# Shaping a minibinder against a universal stress protein

The target is a universal stress protein from Actinomycetota, or possibly one domain of it. The site combines an exposed strand edge, a neighboring helix and nearby loops.

Target sequence: MGCYHRILVALDGSPDADAALEHAVELARDQHALITQLTVAPPVPTPVGAAASAPPDAIDAHTALMREATNSIPADIGVTTRLERGNPAETILRLTREEDHDLVVMGSHGHSRVHRALLGSVSERVLQASRVPVLLMRHETAEPVAAGGEPVH

The starting design is a 65-residue minibinder: MRYIYLYLDEEEDPLEAALEEVEKLKVLFESGSVKEAKVYLRRKGKRTVETFRFENGKVVLIERR

All structures and binding effects here are computed estimates, and none has been checked by experiment.

The binder's first strand pairs with target Val134 and Leu136, while its helix lies across target Tyr4 and the helix bearing His23, Glu26 and Leu27. Each variant is built on the running best, initially the starting design. Mutated residues are always the binder's, and the partners they touch are the target's.

## The end of the helix and the first strand

The first variant changes Ser31 to Tyr and Val34 to Ser. Ser31 hydrogen-bonds to target Glu26, and Val34 grazes His23. Predicted engagement with the target fades. Neither new residue holds a steady contact, and binder Ser33 also loses its bond to Glu26, suggesting that small hydroxyl groups serve this carboxylate better than a bulky ring.

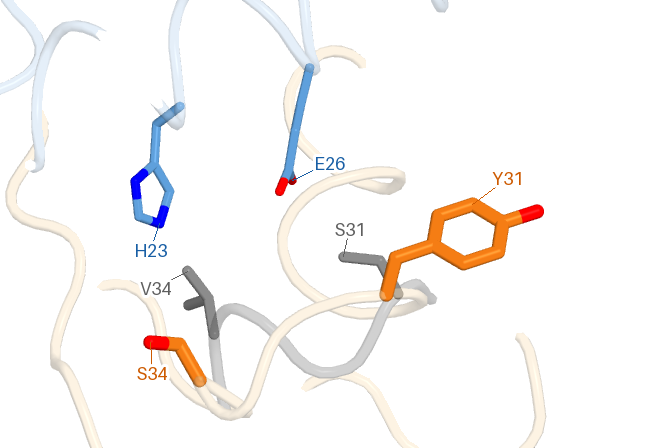
Ser31 to Tyr and Val34 to Ser near target His23 and Glu26, with old side chains gray, new ones orange and target residues blue. Here and below, any dashes link polar atoms that lie close in one sampled model; the text goes by what most predictions agree on, which may be fewer bonds.

Next come Tyr7 to Asp and Ser31 to Gly. Tyr7 rests on target Leu127 and Leu136 and pairs its backbone with Val134, while Ser31 bonds to Glu26. Set against the running best, the variant has inferior modeled binding. Both positions disengage and the binder shifts, bringing its Arg2 into a hydrogen bond with target His23. A carboxylate probably suits the leucine surface poorly, and glycine has no hydroxyl for Glu26.

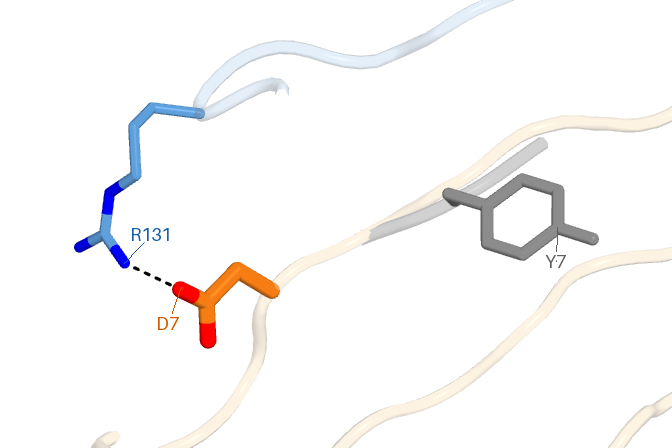
Tyr7 to Asp with target Arg131, the old binder superposed on the new pose.

Tyr7 to Ser is then paired with Leu28 to His. Tyr7 covers the same leucines, and Leu28 nestles against target His23, Glu26 and Leu27. Next to the running best, this variant is predicted to bind far worse. No reliable binding arrangement emerges, perhaps because both the strand and the helix give up hydrophobic surface.

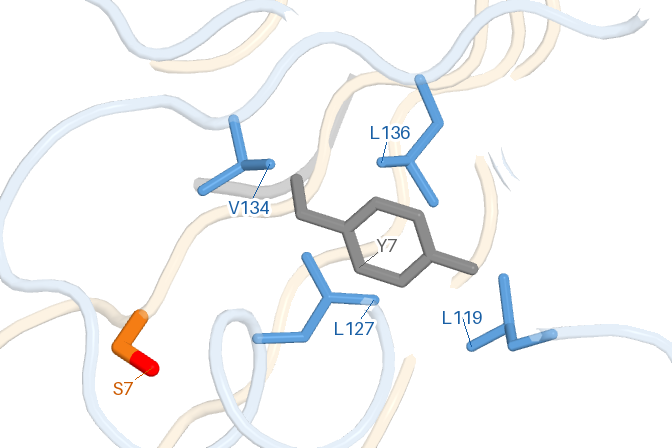
Tyr7 to Ser, overlaid on the earlier pose, with target Leu119, Leu127, Val134 and Leu136.

Ile4 to Tyr accompanies Ser31 to Ala. Ile4 lies against target Leu135 and Met137, and Ser31 bonds to Glu26. With these mutations in place, the binder is expected to bind worse. The new tyrosine keeps only Leu135, Ala31 merely brushes Glu26, and binder Leu25 leaves target Tyr4. Either the bulkier ring or the missing hydroxyl could be responsible.

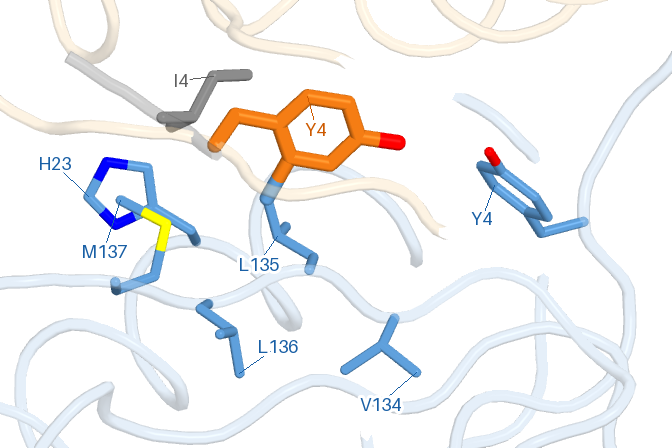
Ile4 to Tyr beside target His23, Leu135 and Met137.

The following variant takes Tyr5 to Phe and Glu21 to Asp. Tyr5 pairs its backbone with target Leu136 and leans on Arg138; Glu21 hydrogen-bonds to Tyr4 and packs against Tyr4 and Pro133. Modeled engagement weakens. Phe5 packs on Leu118 and Leu136 without the backbone bond, Asp21 keeps only its hydrogen bond, and binder Tyr7 leaves Leu136. These losses apparently outweigh a new salt bridge from binder Arg47 to target Glu124.

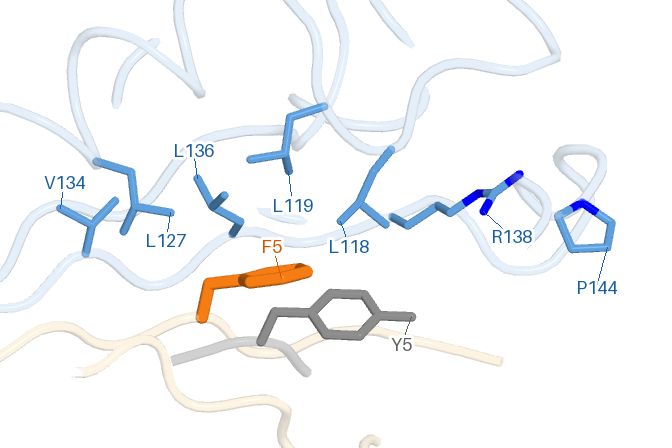
Tyr5 to Phe among target Leu118, Leu136 and Arg138.

## Along the paired strand

Tyr3 to Arg is combined with Ile4 to Ala. Tyr3 has no lasting target contact, whereas Ile4 touches Leu135 and Met137. Compared with the running best, the variant shows superior predicted binding. Arg3 only grazes Met137, Ala4 lightly touches Leu135, Leu136 and Met137, and binder Leu25 loses target Tyr4. These contacts do not explain the gain. Both mutations are carried forward in the new running best.

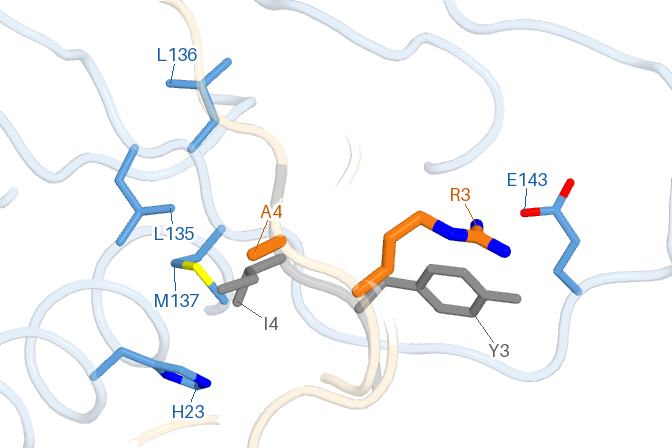
Tyr3 to Arg and Ile4 to Ala near target Leu135, Leu136 and Met137.

On this background come Tyr7 to Phe and Glu21 to Pro. Tyr7 engages target Leu127, Val134 and Leu136, and Glu21 engages Tyr4 and Pro133. The variant is computed to bind far worse than the running best, and it finds no dependable placement. Proline is a plausible culprit, since it cannot supply the side-chain hydrogen bond and tends to disrupt helices, but its effect is not isolated.

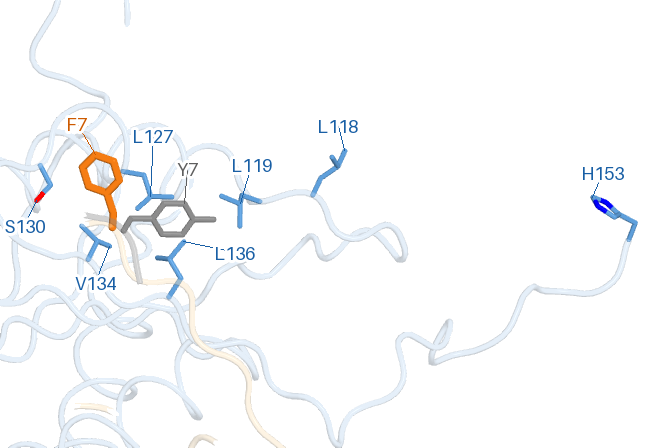
Tyr7 to Phe with target Leu127, Val134 and Leu136.

Leu8 to Ile is tried with Leu19 to Tyr. Leu8 sits against target Pro133, while Leu19 makes no steady contact. With this pair in place, the binder is expected to bind about as well as before. Ile8 retains Pro133 and Tyr19 stays out of the interface, which likely accounts for the tie. Neither is kept.

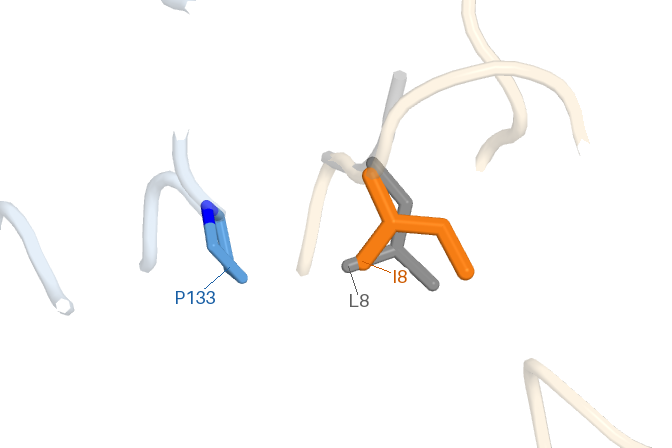
Leu8 to Ile beside target Pro133.

Tyr7 to Phe now joins Leu8 to Ile, altering the residues over the target's leucine pair and Pro133, respectively. Predicted engagement remains roughly steady. Both replacements preserve their contacts, and binder Tyr5 picks up target Arg138. On this background the Tyr7 hydroxyl seems dispensable, but the running best is unchanged.

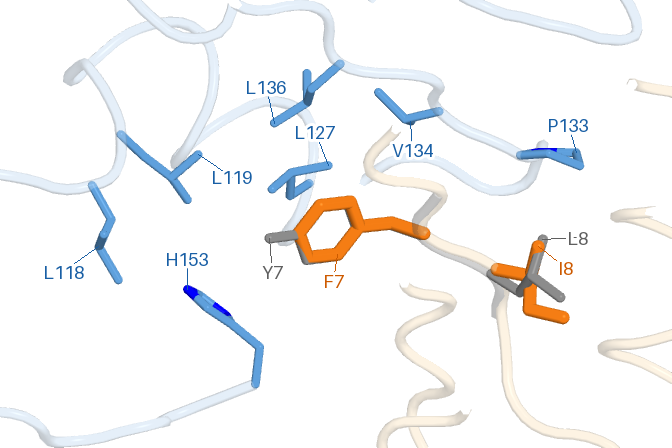
Tyr7 to Phe and Leu8 to Ile with target Leu127, Pro133, Val134 and Leu136.

Another variant changes Tyr7 to Ile and Arg42 to Ser. Tyr7 covers the leucines, and Arg42 reaches from the second strand to hydrogen-bond with the backbone of target Leu127, Gln128 and Ser130. Against the running best, modeled binding is far inferior. Ile7 keeps the strand pairing and packs on Leu127, Val134 and Leu136, and binder Tyr5 adds packing on Leu136, but Ser42 makes no steady contact. Serine is probably too short to reach the carbonyls at the end of this target helix, though Ile7 may share the blame.

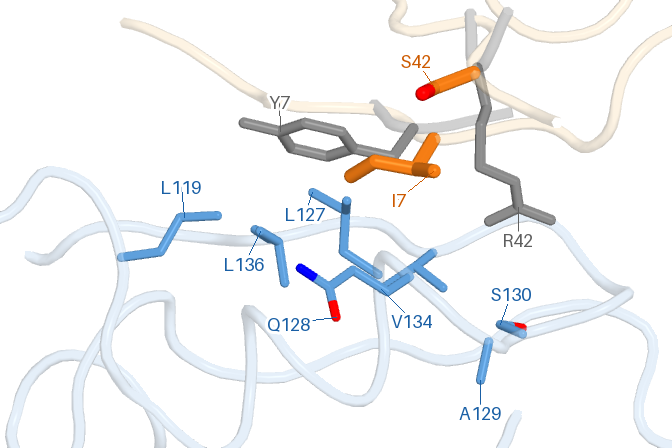
Tyr7 to Ile and Arg42 to Ser with target Leu127, Gln128, Ser130, Val134 and Leu136.

Tyr5 to His comes with Leu6 to Arg. Tyr5 pairs with the backbone of target Leu136, and Leu6 rests on Leu135. Relative to the running best, the variant is predicted to bind much worse. The complex has no trustworthy pose; a charge placed against Leu135 could unsettle the strand pairing, as could the change at position 5.

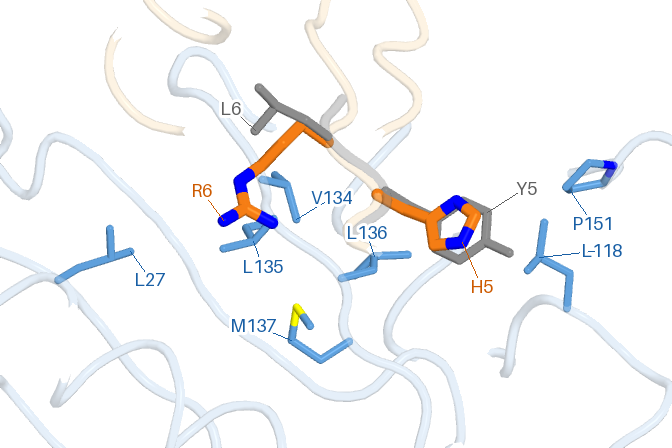
Tyr5 to His and Leu6 to Arg, overlaid on the earlier pose, with target Leu135 and Leu136.

## The helix, its loop and the adjoining strand

Glu21 to Gln is paired with Val34 to Phe. Glu21 contacts target Tyr4 and Pro133, while Val34 only skims His23 and Met137. With these mutations, the binder is expected to bind better. Gln21 keeps the Tyr4 hydrogen bond and the Pro133 packing, and Phe34 settles against His23. Binder Tyr5, Asp9 and Leu25 also gain packing on target Arg138, Arg131 and Tyr4, respectively. The larger ring may fill space beside His23, and a neutral amide may suit the largely nonpolar surroundings of Pro133, but their contributions cannot be separated. This variant becomes the running best.

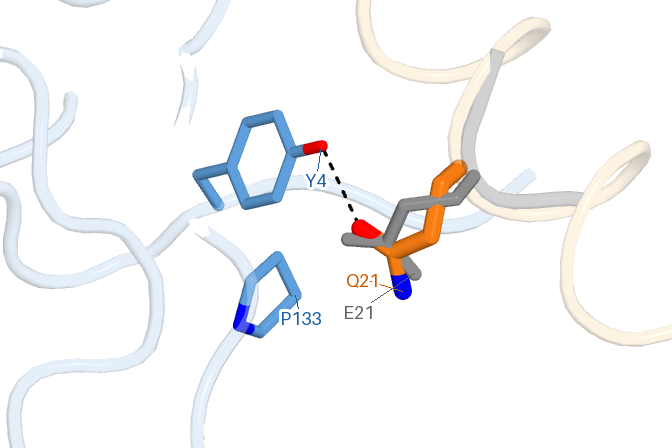
Glu21 to Gln beside target Tyr4 and Pro133.

Arg2 to Pro then accompanies Tyr7 to Phe. Arg2 has no steady partner, and Tyr7 holds target Leu127, Val134 and Leu136. Computed engagement falls sharply. Pro2 brushes Glu140 and Phe7 keeps the tyrosine's contacts, while binder Tyr5 loses target Arg138. Proline may distort the start of the strand, but so small a contact change explains little.

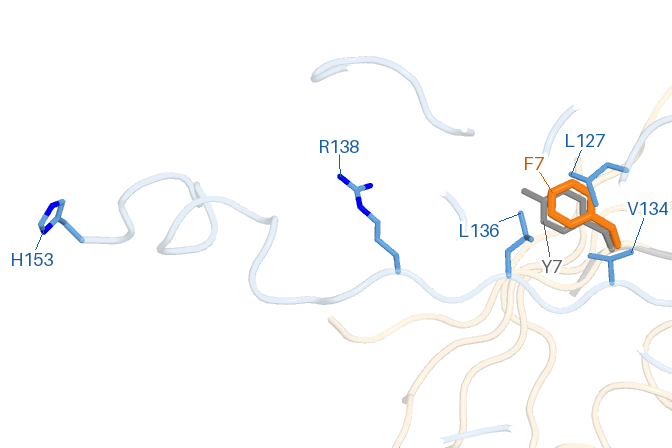
Tyr7 to Phe with target Leu127, Val134, Leu136 and Arg138.

Tyr7 to Phe and Leu8 to Ile, over the target's leucines and Pro133, are now tested alongside Gln21 and Phe34. Set against the running best, predicted binding is far inferior. Phe7 holds its contacts and binder Phe34 gains target Met137, but Ile8 only grazes Pro133. Binder Asp9, Gln21 and Arg47 lose target Arg131, Pro133 and Leu127, respectively. This pair was neutral earlier, so its effect appears to depend on the surrounding sequence.

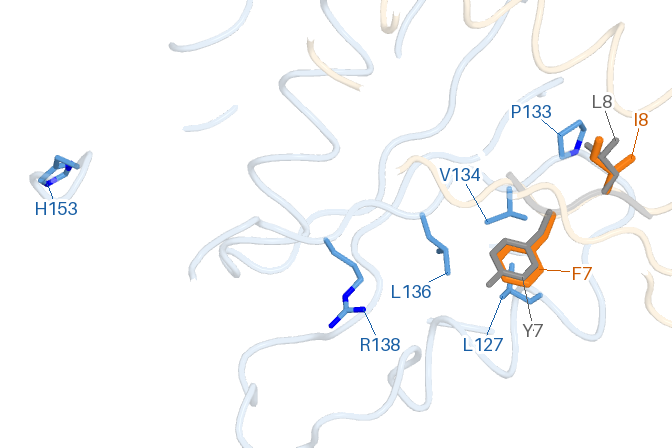
Tyr7 to Phe and Leu8 to Ile near target Leu127, Pro133 and Leu136.

Tyr5 to Ala is combined with Leu28 to Met. Tyr5 engages target Leu136 and Arg138, and Leu28 fits against His23, Glu26 and Leu27. Next to the running best, the variant is expected to bind far worse. No convincing pose forms. Alanine removes the ring and favors strands less, while the more flexible methionine may seat less firmly.

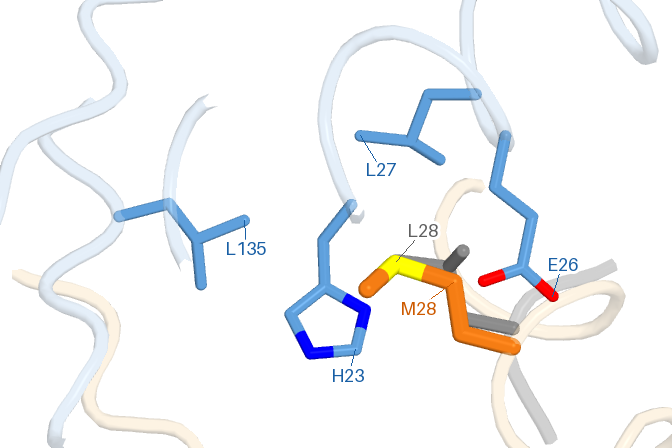
Leu28 to Met with target His23, Glu26, Leu27 and Leu135.

Leu28 to Phe is tried with Tyr40 to Arg. Leu28 occupies the same helical patch, and Tyr40 packs on target His153. With both in place, modeled binding is much weaker. Phe28 keeps the leucine's partners and binder Phe34 gains target Met137, but Arg40 disengages, and binder Val27 and Ser33 lose target Leu27 and Glu26. The ring may crowd its neighbors, and the lost His153 contact may add to the cost.

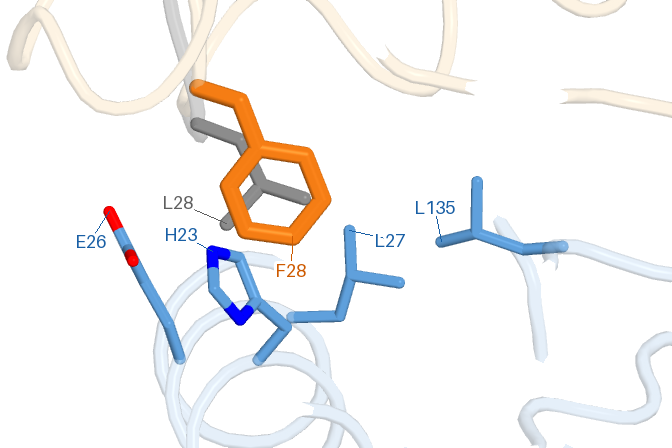
Leu28 to Phe against target His23, Glu26 and Leu27.

## The sheet and its neighbors

Leu6 to Ile comes with Tyr7 to Trp. Leu6 touches target Leu135, and Tyr7 covers Leu127 and Leu136. Predicted engagement drops steeply. Both positions keep their partners, Trp7 adds Leu119, and binder Phe34 reaches target Met137. However, binder Asp9 loses target Arg131, and Arg47 loses its bond to the Leu127 backbone. The reshaped strand may gain local packing at its neighbors' expense.

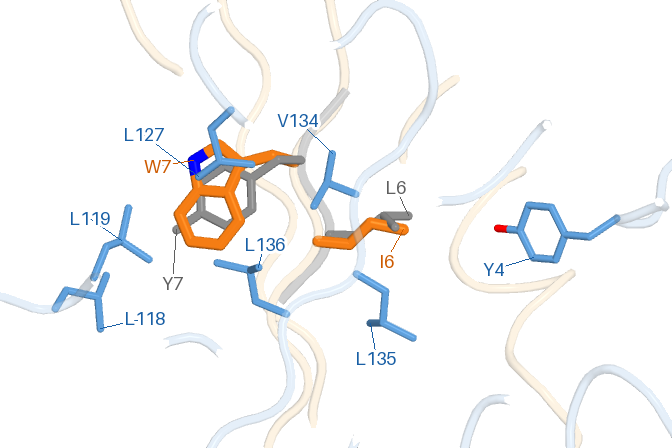
Leu6 to Ile and Tyr7 to Trp with target Leu119, Leu127, Leu135 and Leu136.

Ala4 to Ser is paired with Arg47 to Phe. Ala4 lightly touches target Leu135, and Arg47, on the third strand, hydrogen-bonds to the Leu127 backbone. Compared with the running best, computed binding is far inferior. Ser4 packs on Met137, binder Arg2 forms a salt bridge with target Glu22, and Arg3 engages Arg138 and Glu140. Yet Phe47 makes no steady contact, and binder Asp9 leaves target Arg131. Losing the arginine's hydrogen bond is a plausible cause, although Ser4 is not excluded.

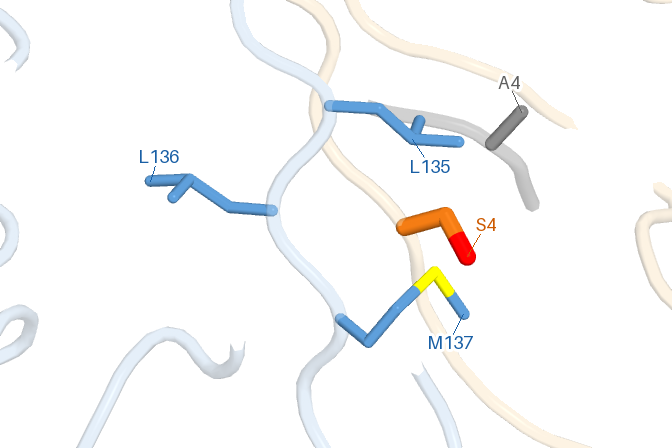
Ala4 to Ser beside target Leu135, Leu136 and Met137.

Tyr7 to Phe is also combined with Phe34 to Val. Tyr7 lies on the target's leucines, and Phe34 on His23. The variant is predicted to bind far worse than the running best. Phe7 retains its contacts, but Val34 only skims Met137 and the binder shifts. Binder Tyr5, Gln21 and Leu25 lose target Arg138, Pro133 and Tyr4. This fits a steadying role for Phe34, without clearing Phe7.

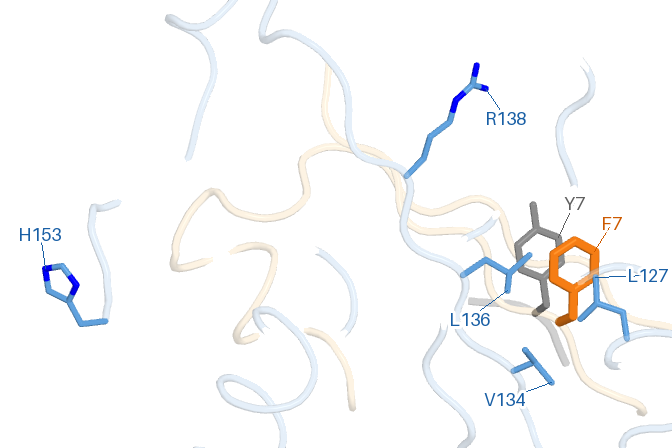
Tyr7 to Phe near target Leu127, Val134, Leu136 and Arg138.

## What the target asks of a binder

The best design overall carries Tyr3 to Arg, Ile4 to Ala, Glu21 to Gln and Val34 to Phe. Its interface is modeled with confidence, and its predicted binding is far better than that of the starting design.

Final sequence: MRRAYLYLDEEEDPLEAALEQVEKLKVLFESGSFKEAKVYLRRKGKRTVETFRFENGKVVLIERR

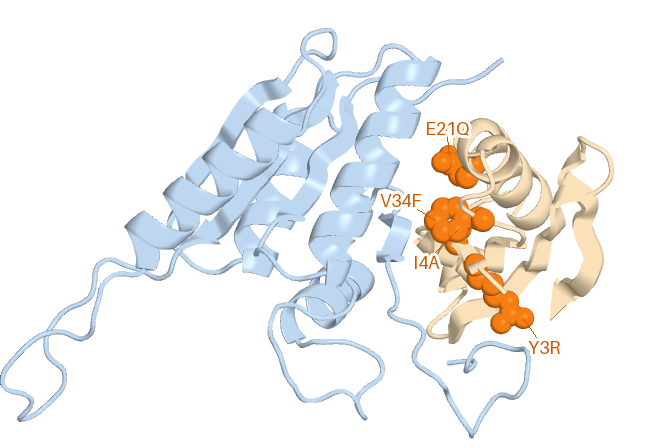
The final complex, with the target pale blue, the binder pale orange and side chains that differ from the start as orange spheres.

Because mutations came in pairs, preferences at single positions remain inferences. The predictions favor a binder strand paired with target Val134 and Leu136, with tyrosines at positions 5 and 7 and leucines at 6 and 8 covering the hydrophobic strand edge. Ala4, together with Arg3, is favored over the original pair.

On the binder's helix, they favor Gln21 beside target Tyr4 and Pro133, with Lys24, Leu25, Val27 and Leu28 covering target Tyr4 and the helical face. Ser31 and Ser33 offer small hydroxyls to target Glu26, and Phe34 provides a ring for His23. From the other strands, binder Tyr40 meets target His153, while the long Arg42 and Arg47 donate hydrogen bonds to the backbone around target Leu127.

The predictions disfavor charged or small polar residues against the target's leucines, prolines in the binder's helix or first strand, and replacement of Leu28, Ser31 or those two arginines. Even conservative swaps at binder positions 7 and 8 call for caution, since a pair tolerated on one background can be costly on another.